Antibody variants against a bacterial ubiquinone-binding protein

The target is a bacterial ubiquinone-binding protein: MTEIERSALVMYSAEQMFDLVNDVASYPQFLPGCRGAEVIHSDAQTLEARLELSRAGIRQSFVTRNQLERPKSMTLTLVDGPFESFTGQWQFTPLSEDACKVTFTLAFSMKSRLIAAAAGKIFSDLANQMVAVMCERAEVIYGKPQ

The starting antibody Fv, numbered sequentially along each chain, is: VH: QVQLQESGPGLVKPSETLSLTCTVSGFSVSSRNIHWVRQAPGKGLEWLGVIRSSGSTIYNTPFTSRLTISVDTSKNQFSLKLSSVTAADTAVYYCARITGSFNQHWGQGTLVTVSS VL: EIVLTQSPDFQSVTPKEKVTITCRASQSAGRSLHWYQQKPDQSPKLLIKHMFELESGIPSRFSGSGSGTDFTLTINSLEAEDAATYYCQQQYIRPWTFGQGTKLEIK

Folding the sequences together gives this model.
């Protein structure tokens, strides 16, 4: 079982950070190792998407169904992928209209020891970088904080 | 309840400074971002800029040299100043809380005509 | 800057018809696309926020849909009170921008 928790205080609103994270179709532009993203279903309360990740020639894809409570939280559950278990959550706690605390948690295990050895590090490395990557993306999309 | 009301002179001469006040009630001026939007007669809406709760401002690119948005916390008022006006600045000017996470509130708007 | 282009600019419609207004963004606006209704001599009124969410007090005949660059406002069974100008707006990338507007008239 791999468990990851990362957080940051950012000078962007909870709404800005939620919307940035929820723009999954843009992930291939900036998310390390992400080769593709497909939105399968999208409505006000849910987002179902496939991500394709690649590292050192090894490709893995997975599908999550995300339950959305804009701007407060996003809960990620597995639909399909190389995981025995997978649960993730983003939380966006307002500090002001222009600042928030971003928290990402992820717990997962791979279906087999072979898959864990070949691909488990792809997912753990990405998950550990997620908050930092989103903060860097925020500067690109929203500009420097004031 | 939240209310915003624009006020100012309806007529401004070319090359002078357009000056407007937005008087607010129902919230603290230090707790919310306030946006200014204008609409020329018969035309669409144009975002001018925002003053954030921190006091910092962001202006739309064409207005960066002419626009000043400020706040007076003692009067519960926001102000807009637009210098060196021309007939192209004739518009209805709105102040608003327009961030999508909160219920939006717009002032009723005030027409400013730039004419000799 | 994200340029929003609406279509059509103008439409004359019969009550009870379904009306579709489109908004195309020059680059992705994510879900940060909103729809406003404006009647003559009134301030804009928010209808749909974040592409899908109906604002409180707005009739259910209004709905929003789309993707990151192509967005649609739908009015199912138009009523006479829906005669107005409609604007899309993005709040994803500054400066925030509006579409040029779509005027609906009842015929």
């Amino acid at each position: 079982m791999t468990e990851i928790e990362r957080s940051a205080l950012v000078m962007y609103s909870a709404e800005q950070m939620f919307d940035l994270v929820n723009d999954v179709a843009s992930y291939p532009q900036f998310l390390p190792g992400c080769r593709g993203a497909e939105v399968i279903h999208s409505d006000a309360q849910t987002l179902e998407a496939r991500l394709e990740l690649s590292r050192a020639g090894i490709r893995q894809s997975f599908v999550t169904r995300n339950q959305l409570e804009r701007p407060k939280s996003m809960t990620l559950t597995l639909v399909d992928g190389p995981f025995e278990s997978f649960t993730g959550q983003w939380q966006f706690t307002p500090l002001s209209e222009d600042a928030c605390k971003v928290t990402f948690t992820l717990a997962f295990s791979m279906k087999s020891r072979l898959i864990a050895a070949a691909a488990g590090k792809i997912f753990s490395d990405l998950a550990n970088q997620m908050v930092a990557v989103m903060c860097e993306r925020a500067e690109v999309i929203y500009g420097k904080p004031q | 309840q939240v209310q915003l009301q624009e006020s100012g002179p309806g007529l401004v001469k070319p090359s002078e400074t357009l000056s407007l006040t937005c008087t607010v009630s129902g919230f603290s001026v230090s707790s919310r971002n306030i946006h200014w939007v204008r609409q020329a007669p018969g035309k669409g809406l144009e975002w001018l800029g925002v003053i954030r709760s921190s006091g910092s401002t962001i202006y739309n690119t064409p207005f960066t040299s002419r626009l000043t948005i400020s706040v007076d916390t003692s009067k519960n008022q926001f102000s807009l100043k637009l210098s060196s006006v021309t007939a192209a600045d004739t518009a209805v000017y709105y102040c608003a809380r327009i961030t999508g996470s909160f219920n939006q509130h717009w002032g009723q708007g005030t027409l400013v005509t730039v004419s000799s | 800057e994200i340029v929003l282009t609406q279509s059509p600019d103008f439409q004359s419609v019969t009550p009870k018809e379904k009306v579709t207004i489109t908004c195309r963004a020059s680059q992705s606006a994510g879900r940060s696309l909103h729809w406003y209704q404006q009647k003559p001599d009134q301030s804009p009124k928010l209808l749909i926020k974040h592409m899908f969410e109906l604002e409180s007090g707005i009739p259910s005949r209004f709905s929003g849909s789309g993707s990151g660059t192509d967005f649609t406002l739908t009015i199912n069974s138009l009523e006479a009170e829906d005669a107005a100008t409609y604007y899309c707006q993005q709040q994803y990338i500054r400066p925030w921008t509006f579409g040029q507007g779509t005027k609906l008239e009842i015929k």

Every structure and outcome here is computed, and none comes from measurement.

What does VL Ile93Val do, where the isoleucine rests against target Ile141? It is predicted to improve binding and becomes the best design so far. Valine, one carbon smaller, only grazes Ile141, so the contacts do not explain the gain.

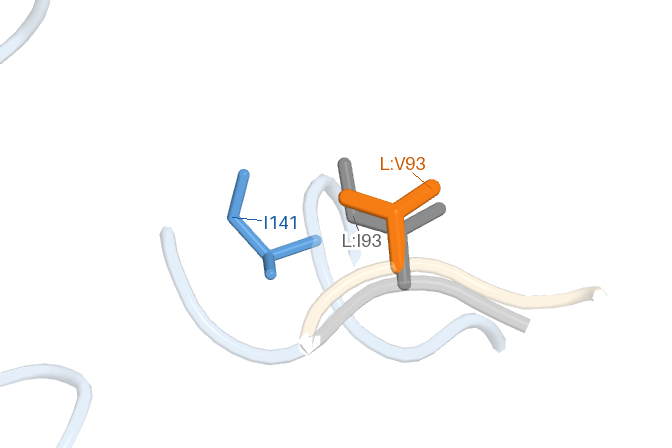
VL Ile93Val beside target Ile141, with the old side chain gray, the new one orange and target residues blue. These views use one predicted model apiece and draw its polar contacts as dashes; the text follows the consensus of the predictions, so the two can differ.

How about VL Arg31Thr with VL Arg94Pro? The first arginine hydrogen-bonds to target Ser42 and the backbones of Asp43 and Thr46, the second to the backbone of Tyr142. The pair ranks far lower. Threonine only brushes target Asp19 and Asn22, proline lies against Tyr142, and VH Phe102 leaves target Glu97. Lost hydrogen bonds or a loop constrained by proline could be responsible.

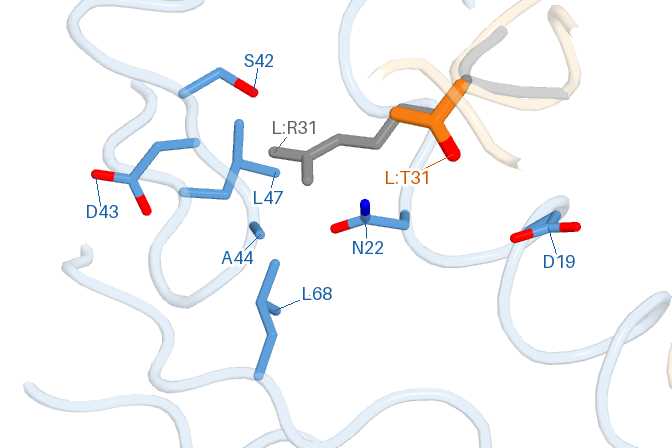
VL Arg31Thr with target Asp19, Asn22, Ser42 and Asp43.

What follows from VH Ser101Ile with VL His50Glu, where serine hydrogen-bonds to target Glu15 and histidine to target Arg70? The variant is a far poorer predicted binder. It cannot be placed reliably, so its contacts are unknown. Glutamate might seem a natural partner for Arg70, but the pair probably disrupts a close polar fit.

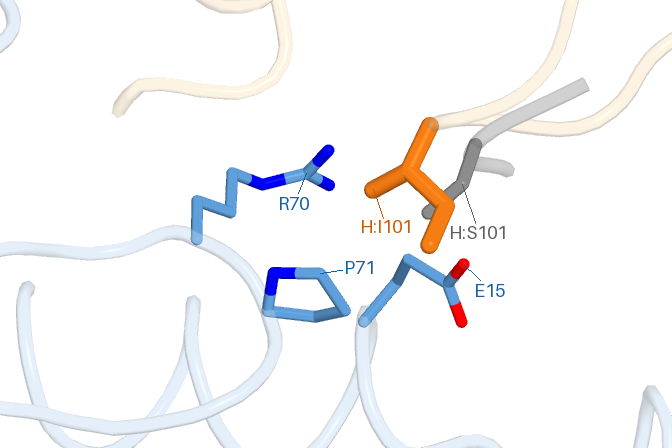
VH Ser101Ile with target Glu15 and Arg70.

Does VL Arg94Ser matter, given the arginine's hydrogen bond to the backbone of target Tyr142? Predicted binding is about the same, and the change is set aside. Serine sits against Tyr142 and bonds backbone to backbone with target Ile141. VH Arg52 gains bonds to target Met11 and Asp98, while VH Phe102 and VL Phe52 lose contacts, so gains and losses may cancel.

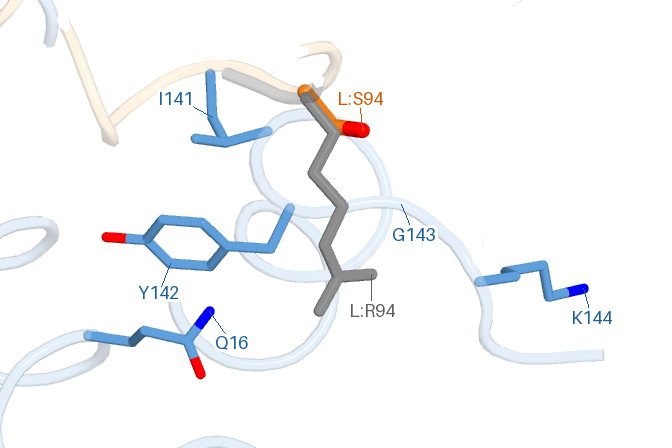
VL Arg94Ser with target Ile141 and Tyr142.

What of VH Thr99Leu with VH Ser101Val, where threonine skims target Glu97 and serine bonds to target Glu15? This step is predicted to diminish binding greatly. Leucine settles against Glu97, but VH Asn33 and VH Phe102 lose their packing there, and valine hardly reaches Glu15. Leucine may crowd its neighbours, and valine has no hydroxyl to offer the carboxylate.

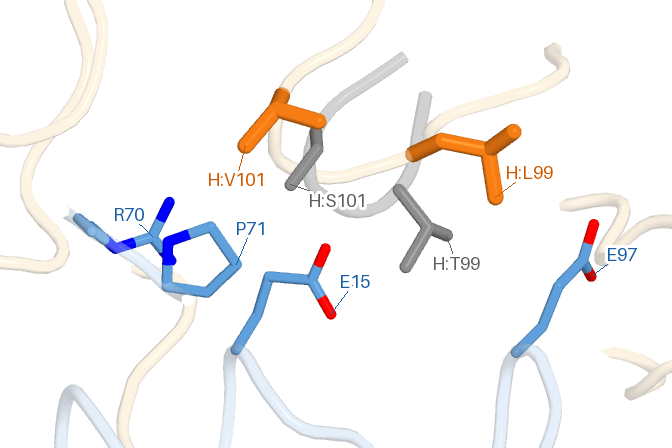
VH Thr99Leu and VH Ser101Val with target Glu15 and Glu97.

How does VH Arg32Lys fare, where the arginine makes only glancing contact with target Glu97? It ranks about level, and arginine stays. Lysine touches Glu97 just as lightly, and VH Ser53 gains a hydrogen bond to target Asp98. Keeping a positive charge near these acids may be what counts.

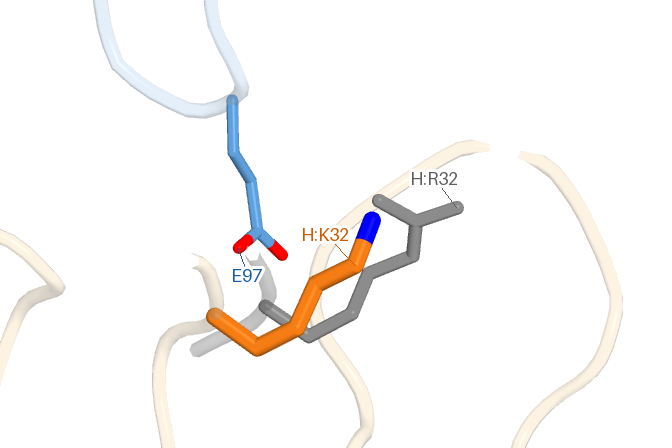
VH Arg32Lys with target Glu97.

What happens with VL Phe52Arg and VL Tyr92Arg? The phenylalanine covers target Ser42, Asp43 and Ala44, while the tyrosine lies against target Asp23, Ile141 and Tyr142 and hydrogen-bonds to Asp23. The variant is predicted to bind much more weakly. No dependable structure emerges, but flexible, charged arginines plausibly cannot replace the broad faces of aromatic rings, even with acids nearby.

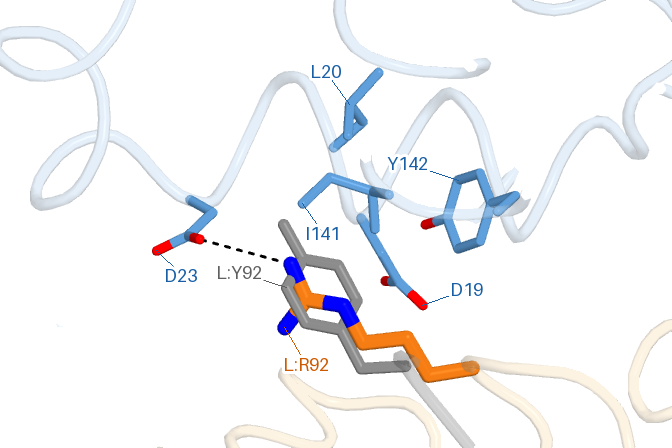
VL Tyr92Arg with target Asp23, Ile141 and Tyr142.

And VH Asn33Leu with VL Arg31Met? The asparagine bonds to target Asp98 and, through its backbone, to Glu97, while the arginine holds target Ser42, Asp43 and Thr46. Together they are predicted to impair binding severely. The new contacts are uncertain, though both hydrophobic replacements would be expected to forfeit side-chain hydrogen bonds.

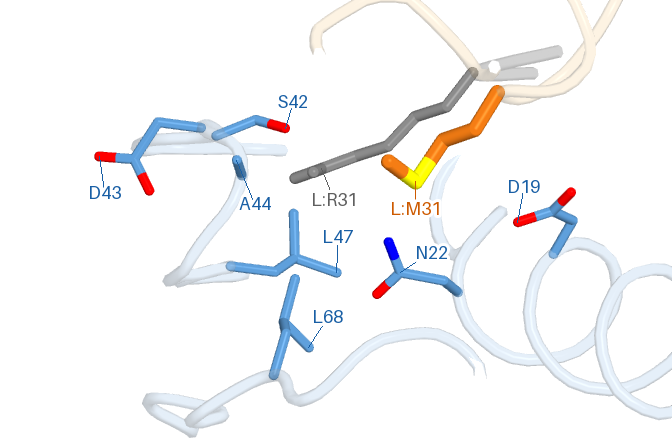
VL Arg31Met with target Ser42, Asp43 and Ala44.

Where do VL Arg31Asn and VL Phe52Arg lead, when both old residues meet the target around Ser42 and Asp43? The design ranks far lower, and its placement is unresolved. Asparagine may be too short for the arginine's bonds, and the aromatic cover over the same patch disappears at the same time.

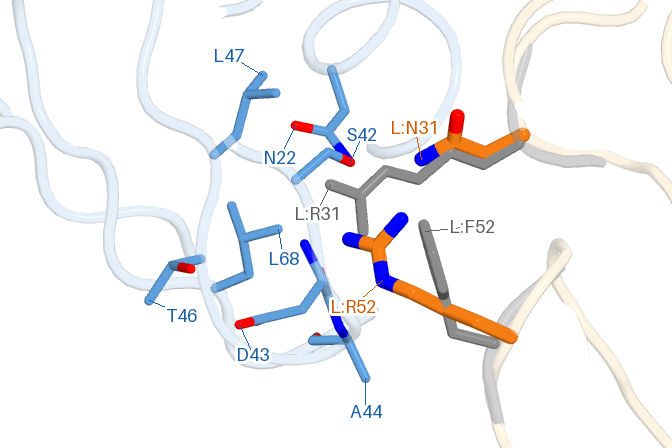
VL Arg31Asn and VL Phe52Arg, overlaid on the earlier pose, with target Ser42, Asp43 and Thr46.

What comes of VH Thr99Ala with VH Ser101Gly, trimming the residues that skim target Glu97 and bond to Glu15? The result is a poorer predicted binder. Alanine still skims Glu97, while glycine has only faint contact with target Glu15 and Arg70. The missing serine hydroxyl is a likely cause, although small residues here cost less than leucine and valine.

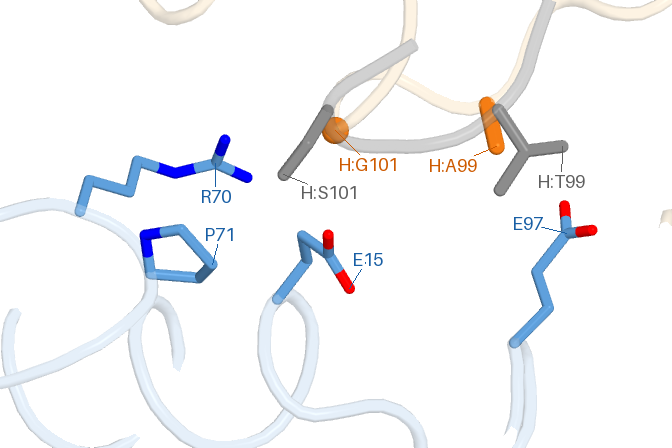
VH Thr99Ala and VH Ser101Gly with target Glu15, Arg70 and Glu97.

How do VH Asn33Gly and VL Ser28Gln compare, when the asparagine bonds to target Glu97 and Asp98 and the serine lightly meets target Asp23 and Ser26? They are predicted to diminish binding sharply, with no trustworthy structure to inspect. Losing the better-connected asparagine is the likelier cause, but the changes are not tested apart.

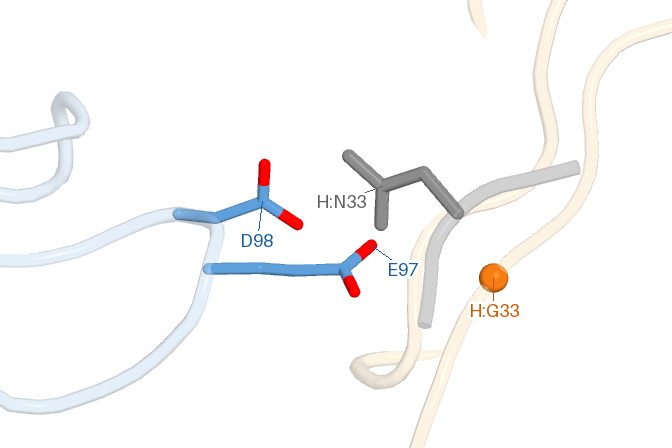
VH Asn33Gly with target Glu97 and Asp98.

What about VH Ser56Thr with VL Gly30Ser, where serine rests on target Gln146 and glycine grazes target Asp23? The pair is predicted to bind more tightly, and both changes carry forward. Threonine keeps the Gln146 contact. The new serine fits against target Asp19 and Asp23 and hydrogen-bonds to the Asp19 backbone. That may outweigh VL Ser32 losing its bond to Asp19 and VL Phe52 leaving target Ser42, though neither change can be credited alone.

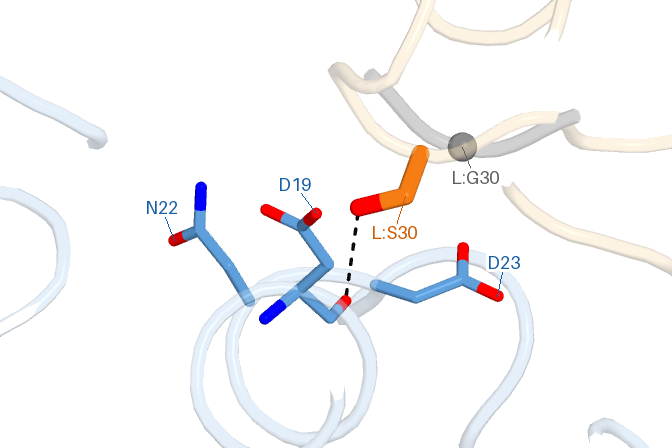
VL Gly30Ser with target Asp19 and Asp23.

What if VH Ser54Asp accompanies VL Arg94Ser? The old serine has no steady partner, and the arginine now only brushes target Ile141 and Tyr142. This step is predicted to boost binding and gives the best design so far. VL Ser94 again bonds to the Ile141 backbone and lies against Tyr142, while the aspartate just reaches target Met11. VH Arg32 gains a salt bridge to target Glu97, where VH Asn33 loses packing, and VH Arg52 engages target Met11 and Pro145. Since VL Arg94Ser alone is neutral in the earlier design, the gain may depend on the aspartate or on the combination.

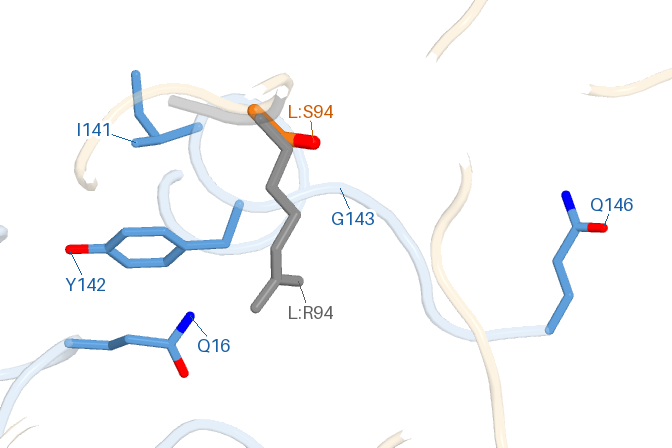
VL Arg94Ser with target Ile141 and Tyr142.

What do VL Ser30Gly and VL Arg31Thr do, given the serine's bond to target Asp19 and the arginine's to Ser42, Asp43 and Thr46? Predicted binding hardly moves, and neither is kept. Neither new residue holds a steady contact. VL His50 releases target Arg70, VH Phe102 moves against it, and VH Arg52 loses its salt bridge to target Asp98. The contacts do not explain this tolerance, but VL Arg31 appears dispensable in this setting.

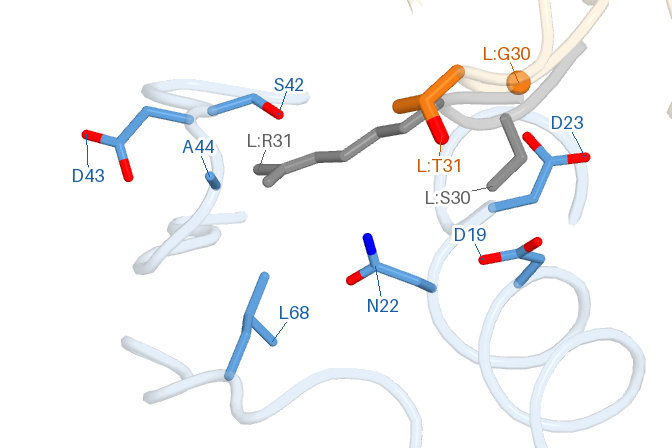
VL Ser30Gly and VL Arg31Thr with target Asp19, Asp23, Ser42 and Asp43.

How does the design respond to VH Arg32Asn with VH Thr56Ser, where arginine pairs with target Glu97 and threonine lies along target Pro145 and Gln146? It ranks far lower. Asparagine finds no steady partner, and serine retains only Pro145. VH Asn33 and VH Arg97 lose their bonds to target Glu97, as does VH Gly100 to target Arg70. Earlier designs manage with VH Ser56, so the lost positive charge seems the likelier cause.

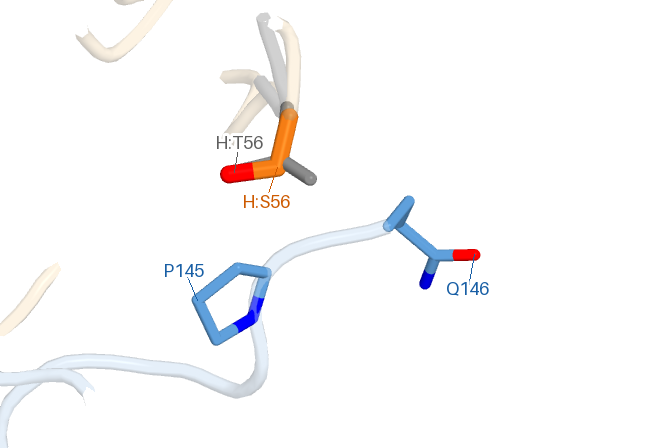
VH Thr56Ser with target Pro145 and Gln146.

And VH Ser101Ile with VL Ser30Lys, where the first serine now just touches target Glu15 and the second bonds to target Asp19 beside Asp23? The variant is predicted to bind far more weakly. Its position on the target is uncertain, but either site may lack room for a large side chain.

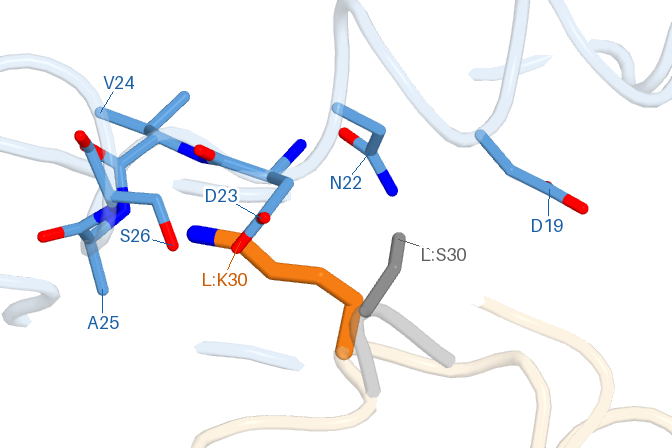
VL Ser30Lys, overlaid on the earlier pose, with target Asp19, Asn22 and Asp23.

The best design overall carries VH Ser54Asp, VH Ser56Thr, VL Gly30Ser, VL Ile93Val and VL Arg94Ser. It has a confidently modelled interface and is a far better predicted binder than the start: VH: QVQLQESGPGLVKPSETLSLTCTVSGFSVSSRNIHWVRQAPGKGLEWLGVIRSDGTTIYNTPFTSRLTISVDTSKNQFSLKLSSVTAADTAVYYCARITGSFNQHWGQGTLVTVSS VL: EIVLTQSPDFQSVTPKEKVTITCRASQSASRSLHWYQQKPDQSPKLLIKHMFELESGIPSRFSGSGSGTDFTLTINSLEAEDAATYYCQQQYVSPWTFGQGTKLEIK

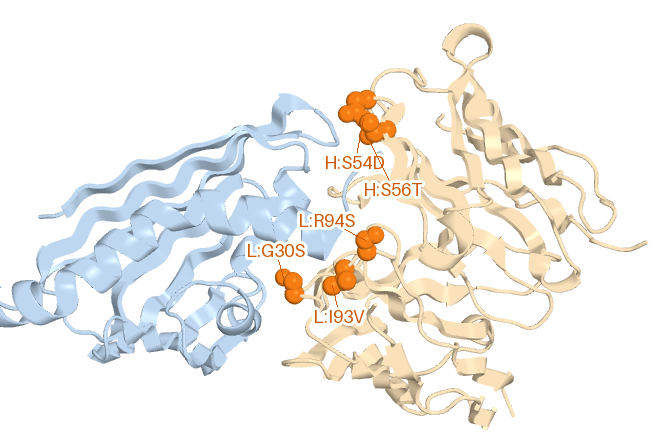
The final complex, with the target pale blue, the binder pale orange and the changed side chains as orange spheres.

What, then, does this target want? The predictions favor positive and polar partners for its Glu97 and Asp98: arginines at VH 32, 52 and 97, and asparagine at VH 33. They favor VL His50 beside target Arg70, and aromatic rings at VL 52, over target Asp43 and Ala44, and at VL 92, between target Asp23, Ile141 and Tyr142.

Around these, the preferred residues are compact: serine at VH 101, VL 30 and VL 94, valine at VL 93 and threonine at VH 56, accompanied by aspartate at VH 54. The predictions disfavor hydrophobic branches at VH 101, lysine at VL 30, arginine in place of the aromatics, and removal of the charge at VH 32 or the amide at VH 33. Most of these lessons come from paired changes, so each position's share remains an inference.